The target is a bacterial DUF2188 domain-containing protein.

Target sequence: MTNSYAPEVQCDHSGKWYGNALRFASESEAQKNVRDLASRWTLVHNTRVVPSEDPPNYRWDDTLGLVRITGGDDKHVAPDHTATL

Starting nanobody, numbered sequentially along the chain: QVQLVESGGGLVQAGGSLRLSCAASGRSFSILSMGWFRQAPGKERDIVAAIAWHDGTTYYADSVKGRFTISRDNAKNTVYLQMNSLKPEDTAVYYCNAAYLDLETGLFYDSWGQGTQVTVSS

This is the structural model for those sequences.
Amino acid sequence: MTNSYAPEVQCDHSGKWYGNALRFASESEAQKNVRDLASRWTLVHNTRVVPSEDPPNYRWDDTLGLVRITGGDDKHVAPDHTATL
Amino acid sequence: QVQLVESGGGLVQAGGSLRLSCAASGRSFSILSMGWFRQAPGKERDIVAAIAWHDGTTYYADSVKGRFTISRDNAKNTVYLQMNSLKPEDTAVYYCNAAYLDLETGLFYDSWGQGTQVTVSS
């Protein structure tokens, strides 16, 4: 049963796909996240989105980027990338 | 965030050798990949070599194959670039880059070093 969509990347030429903690409610949001990551993260050479049984924990806001969906006690976390020089 | 510190650059005659080092430091991180990039004046920053942290798989740009060797020391979170048979065309600022997972947030990040100059005189 699919409950969320998770980003994955290849970044080391080993053929391995790396996942992170992000789980988006929709495939569209996950695709926006990986597309943004690939545009900024120089070692990334492939991206994909896979279905997950985990519950969603983030959404993608077209203005704010990553937004945690757990409620008002949490602040925005750092982006899923570091700005390059 | 992870900080990267390069060392080992300098001036060398064509045919010579240099060894670059880059040490990653920080809190609660897991390296996925590290690599070396270079940028000559007026040019784009290009990949030179990269190494997969989990199994040591290496990647080299065609222009450096057979001359450069990337290696890692997992215990020190350090990557090395052994540069042999250096040519004037290798003159550039060399940058270390790391792709990593922040273990506290579970998010992907990358970091760049400040760069180290390599100059190969003819």

All structures and binding outcomes here are computed predictions, and none has been measured in an assay.

Each trial mutates the template, the best binder so far, which is replaced only when a variant beats it. For F108D+Y109F, the prediction is that binding is sharply down. Binder F108, in CDR3, sits among target V9, Y18, G19, N20, L37 and W41, whereas binder Y109 only grazes the target. The variant has no reliable pose, plausibly because aspartate brings charge into a largely nonpolar pocket.

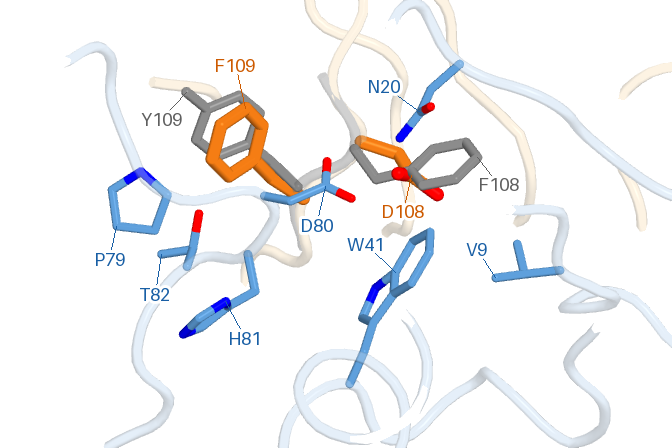
F108D+Y109F overlaid on the template pose near target V9, N20 and W41, with old side chains gray, new ones orange and target residues blue. The close-ups each come from a single predicted structure, whose polar contacts are dashed; the description keeps to bonds found in a majority of the models.

The L32I+D55K+F108V variant seems, in the model, to bind far less strongly than the template. No convincing complex forms. Valine is probably too small to replace the ring at binder 108, although the other mutations may contribute, particularly at CDR1 residue L32, which rests against target C11 and Y18.

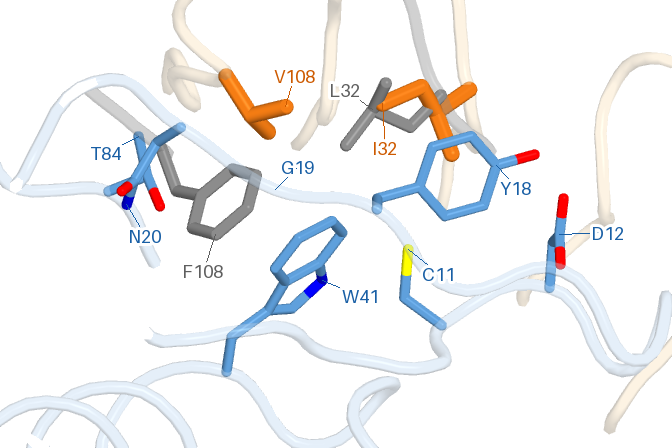
F108V and L32I near target C11, Y18 and W41.

Were the binder to take on S33D+H54N+A99P, the predicted result would be a large loss of binding. In the template, S33 hydrogen-bonds to the backbone of target C11, H54 to target Y18, and A99 lies against target C11 and W41. The variant cannot be placed with confidence. Aspartate may repel nearby target D12, and proline may distort CDR3.

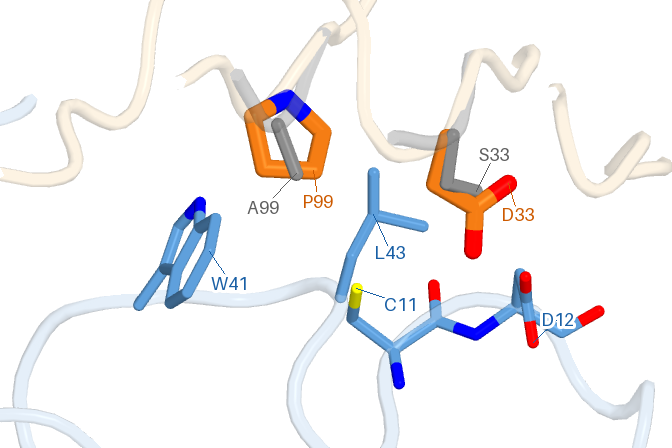
S33D and A99P overlaid on the template pose near target C11, D12 and W41.

If D55P+F108Y is tested, it is expected to come out far behind the template. Its binding mode is unresolved. Tyrosine adds only a hydroxyl, which the pocket around binder F108 may not accommodate, but proline could also strain CDR2, where D55 brushes target S14.

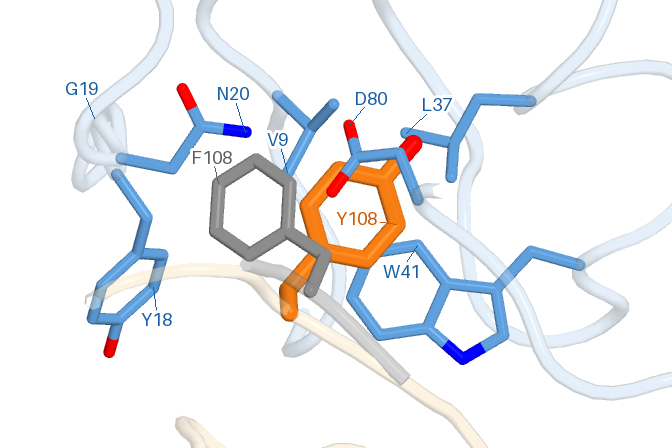
F108Y overlaid on the template pose near target V9, Y18, L37 and W41.

With Y59T+A98V+F108M, the predicted affinity falls steeply. The mutations remove the binder rings that meet target H13 and the W41 pocket, and enlarge A98 at the edge of target L43. No dependable pose remains to separate these effects.

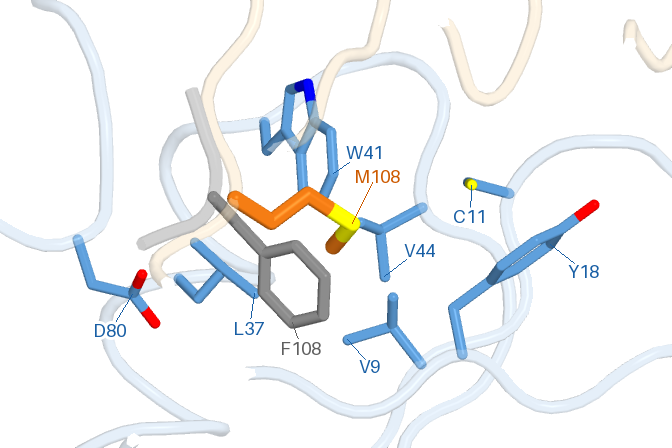
F108M overlaid on the template pose near target V9, Y18, L37 and W41.

The binder bearing F108M+D110E is predicted to bind worse than the template. In a shifted pose, M108 keeps target Y18, G19 and N20 and reaches L85, but loses V9, L37 and W41. Binder E110 hydrogen-bonds to target W41, while CDR1 lets go of target C11. Methionine apparently fills the pocket less completely than phenylalanine.

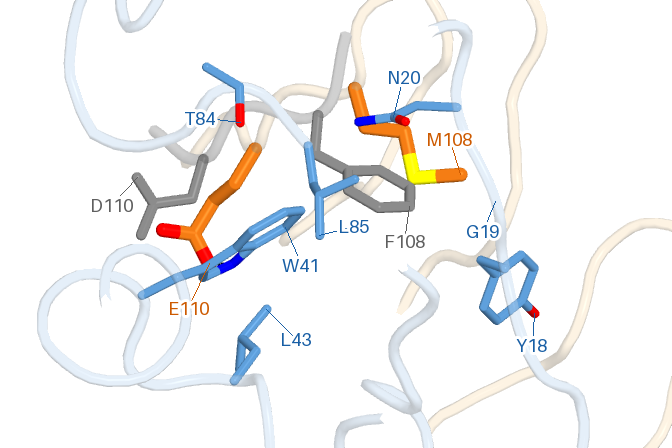
F108M+D110E near target Y18, W41, L43 and L85.

For S33I+T57R, predicted binding is down. Binder I33 touches target C11 and L43 but has no hydroxyl for the hydrogen bond to the C11 backbone, a possible cause of the decline. Binder R57 meets target H13 instead of S14, and the shifted pose separates binder N97 from target L43 and binder W112 from target T42.

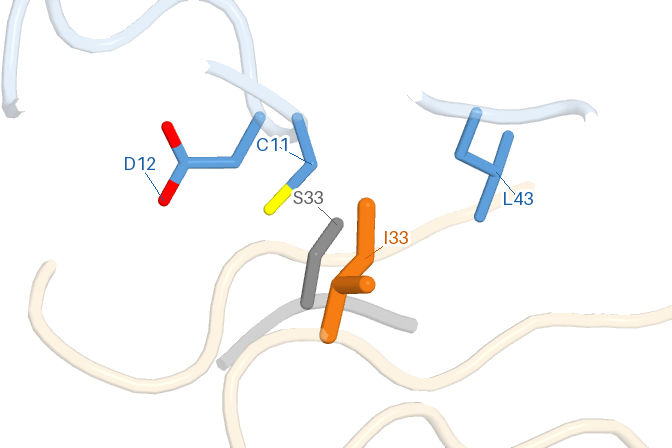
S33I near target C11, D12 and L43.

The A52L+A99S+L107V variant appears in the prediction to bind much less strongly than the template. It finds no credible pose. Leucine may crowd target D12, which binder A52 touches. Serine adds polarity beside target W41, and valine shortens the side chain resting on target L22.

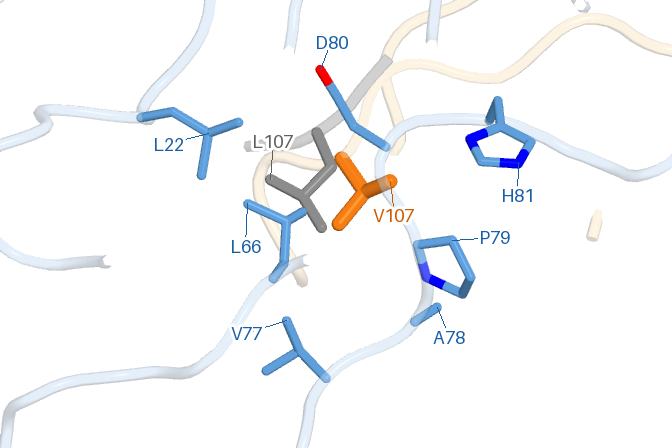
L107V overlaid on the template pose near target L22 and L66.

Were the binder to acquire Y59S+F108Y, a severe loss of binding would be expected. The model cannot settle on a complex. This repeats the earlier result with tyrosine at binder 108, but serine also removes the ring that meets target H13, so the hydroxyl's effect is not isolated.

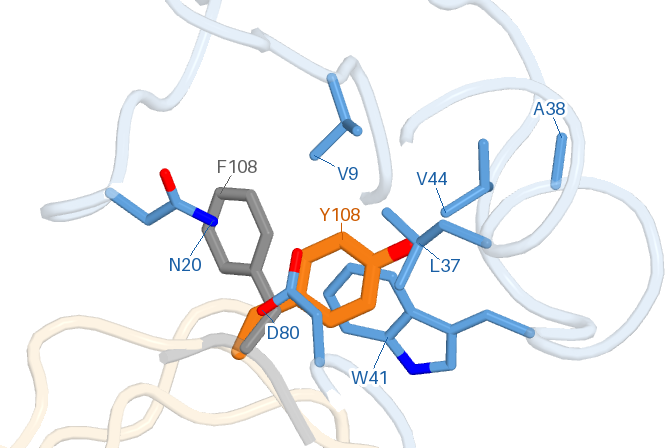
F108Y overlaid on the template pose near target V9, L37 and W41.

If H54N+D110Q is tested, it is predicted to come out about level with the template. Binder N54 gives up histidine's hydrogen bond to target Y18 and only skims target K16. Binder Q110 stays against target W41 and adds a hydrogen bond to the backbone of target R40. Either these changes offset each other or neither matters much.

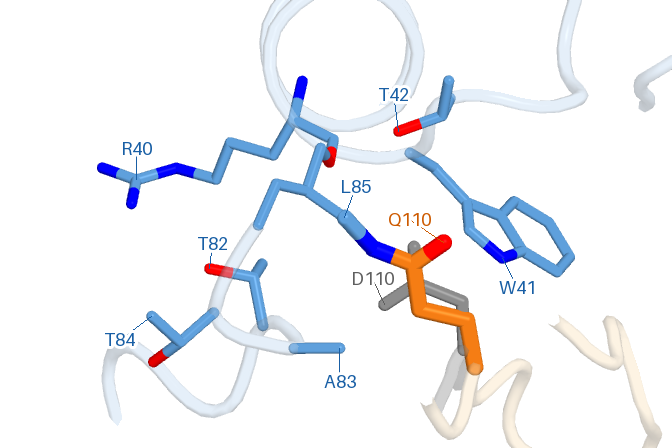
D110Q near target R40, W41 and L85.

With L32Y+G106R, the computed affinity drops sharply. No trustworthy pose emerges. Tyrosine may be too bulky beside target C11 and Y18. Binder G106 pairs backbone to backbone with target A21, an arrangement that may depend on glycine's small size and flexibility.

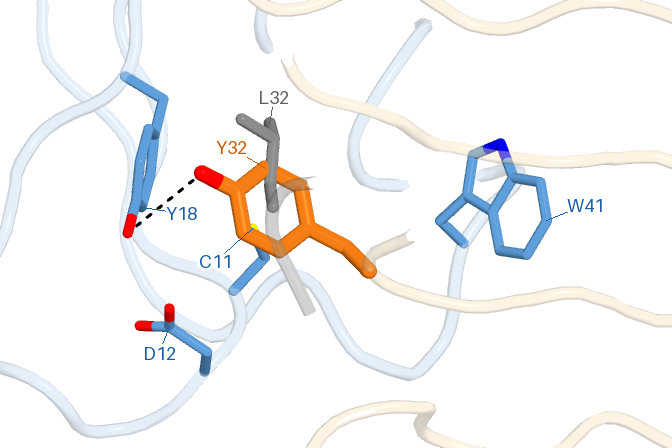
L32Y near target C11, Y18 and W41.

The binder bearing A52Q+G106A is modelled as binding far worse than the template. Its placement is uncertain. Even a methyl group at binder 106 may disturb the pairing with target A21, or glutamine may be too large beside target D12.

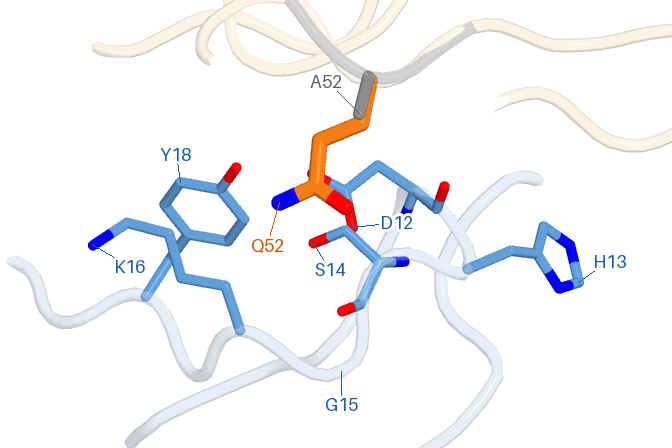
A52Q overlaid on the template pose near target D12, K16 and Y18.

For L32S+A50N, the computed binding is far lower. Serine removes the nonpolar bulk that binder L32 sets against target C11 and Y18, and asparagine adds a polar group near target L43. Either could account for the lack of a well-defined complex.

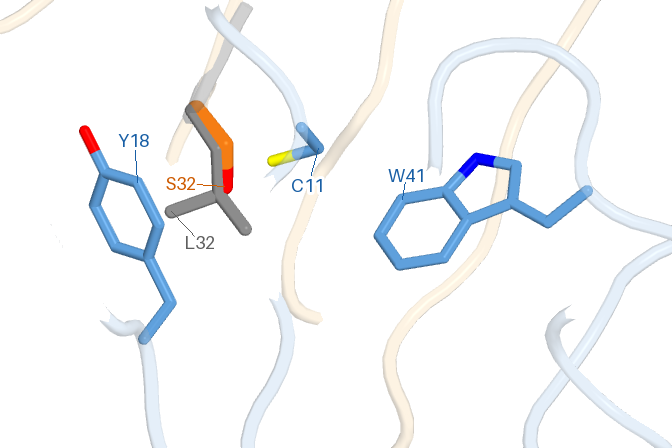
L32S overlaid on the template pose near target C11, Y18 and W41.

The L32I+Y59F+L107F variant seems, by prediction, to bind far more weakly than the template. All are conservative mutations, facing target Y18, H13 and L22 respectively, yet the pose becomes unreliable. Shape may matter as much as hydrophobicity at these sites.

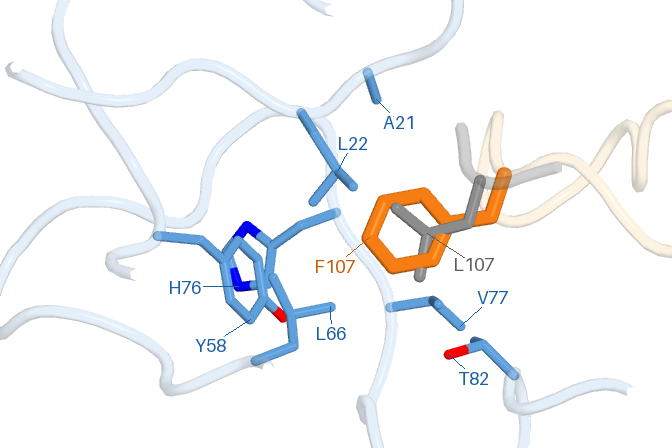
L107F near target A21, L22 and L66.

Were the binder to take on S30R+Y59W, the predicted result would be an improvement in binding. W59 lies against target H13 as tyrosine did, and position 30 in CDR1 has no persistent contact before or after. The broader ring may cover the histidine better, but the contacts do not explain the gain. This variant becomes the template.

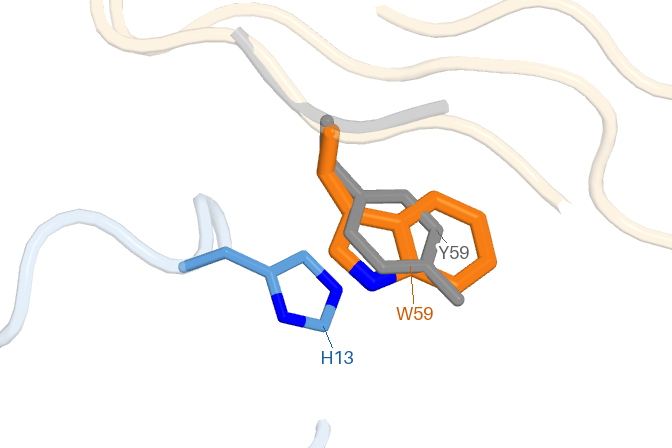
Y59W beside target H13.

If W59Y+D110Q is tested, it is expected to finish roughly even with the template. The restored tyrosine still meets target H13, and binder Q110 hydrogen-bonds to the backbone of target R40 and T42. Glutamine may offset the reversion, or the preceding gain may owe more to R30. The template keeps W59 and D110.

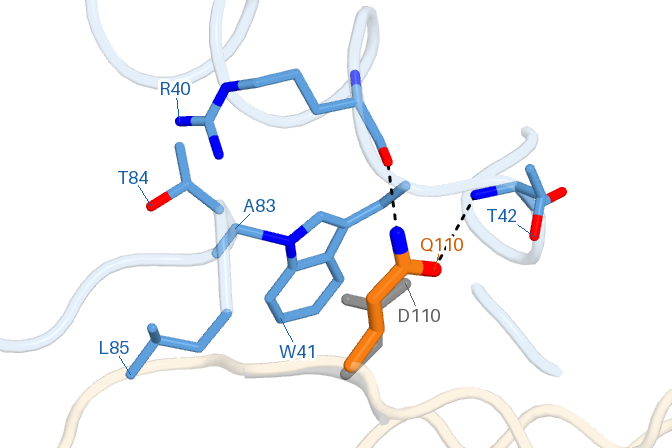
D110Q near target R40, W41 and T42.

With L32R+L101G+L107I, the modelled affinity falls a long way. No clear binding mode survives. Arginine puts charge beside target C11 and Y18, glycine removes the side chain touching target N20, and isoleucine changes the fit against target L22.

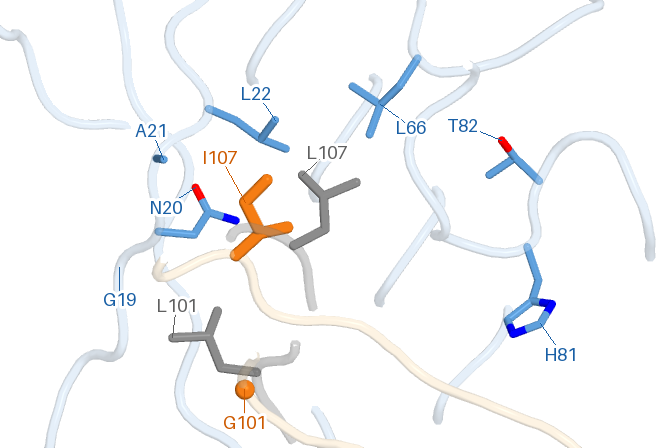
L107I and L101G near target N20, A21 and L22.

The binder bearing A52S+Y109K is predicted to bind better than the template. Binder S52 stays against target D12 and adds a hydrogen bond to it with little extra bulk, a plausible source of the gain. Binder Y109 touches target H81 and T82 in this template, and lysine gives up those contacts, which suggests they are dispensable. Both mutations are carried forward.

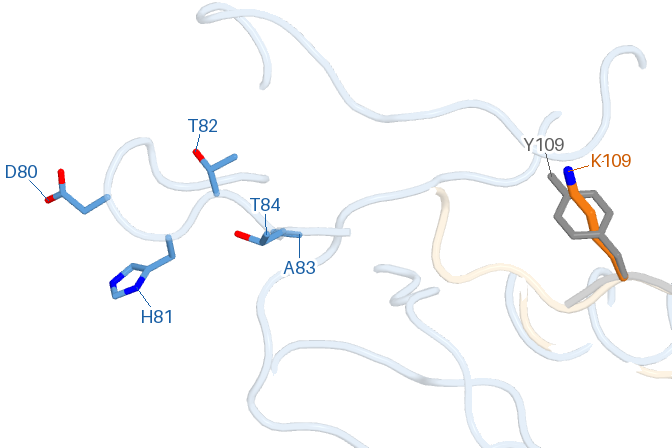
Y109K near target D80, H81 and T82.

For H54N+T58A+L101E, predicted binding is up. Binder E101 retains leucine's contact with target N20 and adds a hydrogen bond to the backbone of target A21, which may suit this polar site. Binder N54 leaves target K16 and Y18, and binder position 58 remains clear of the target. The pose shifts: CDR1 releases target C11, while its R30 hydrogen-bonds to the target G19 backbone and its S33 to target D12. No single mutation can be credited, and all three are kept.

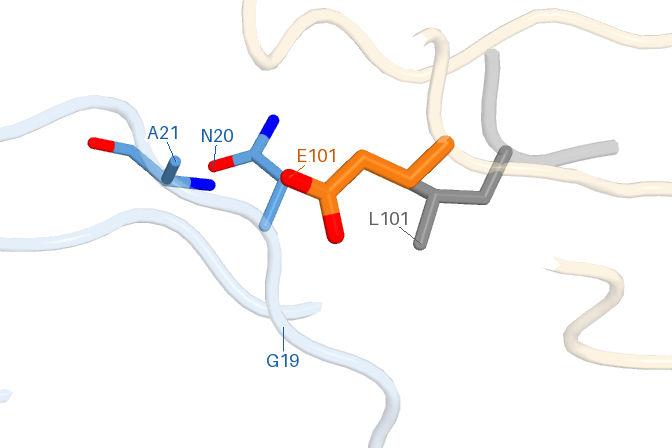
L101E near target G19, N20 and A21.

This variant is the best overall, carrying S30R+A52S+H54N+T58A+Y59W+L101E+Y109K. It has a confidently modelled interface and is predicted to bind far better than the starting nanobody.

Final sequence: QVQLVESGGGLVQAGGSLRLSCAASGRSFRILSMGWFRQAPGKERDIVAAISWNDGTAWYADSVKGRFTISRDNAKNTVYLQMNSLKPEDTAVYYCNAAYEDLETGLFKDSWGQGTQVTVSS

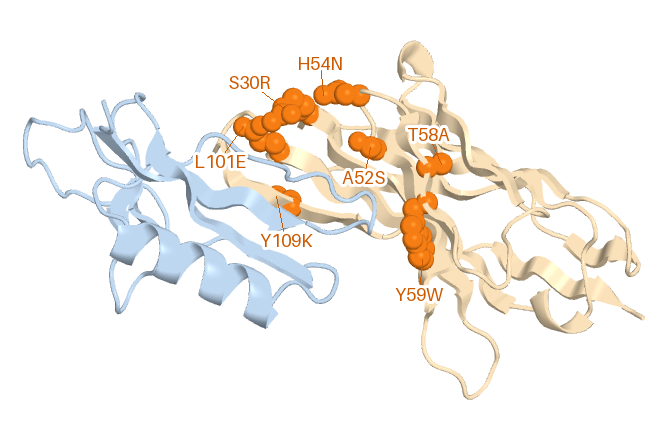
The final complex, with the target pale blue, the binder pale orange and side chains that differ from the start as orange spheres.

The predictions favor an interface built around binder F108, seated among target V9, Y18, G19, N20, L37 and W41. Around it, they favor leucine at binder 32 against target Y18, leucine at 107 against target L22, and glycine at 106 for backbone pairing with target A21. Every variant altering one of these four positions loses predicted binding, although always alongside other mutations.

At target D12, K16 and Y18, the predictions favor small polar side chains. In the final pose, binder S33 hydrogen-bonds to target D12 and binder S52 to target Y18, while binder D55 forms a salt bridge with target K16. They also favor an aromatic residue at binder 59 against target H13, alanine at 99 against target W41, and hydrogen-bonding side chains at 30 and 101 that reach the backbone of target G19 and A21. Binder positions 54, 109 and 110 appear more tolerant. The changes to avoid, on this evidence, are replacing F108, reshaping L32 or L107, and adding bulk at binder 33 or 106 or a large side chain at 52.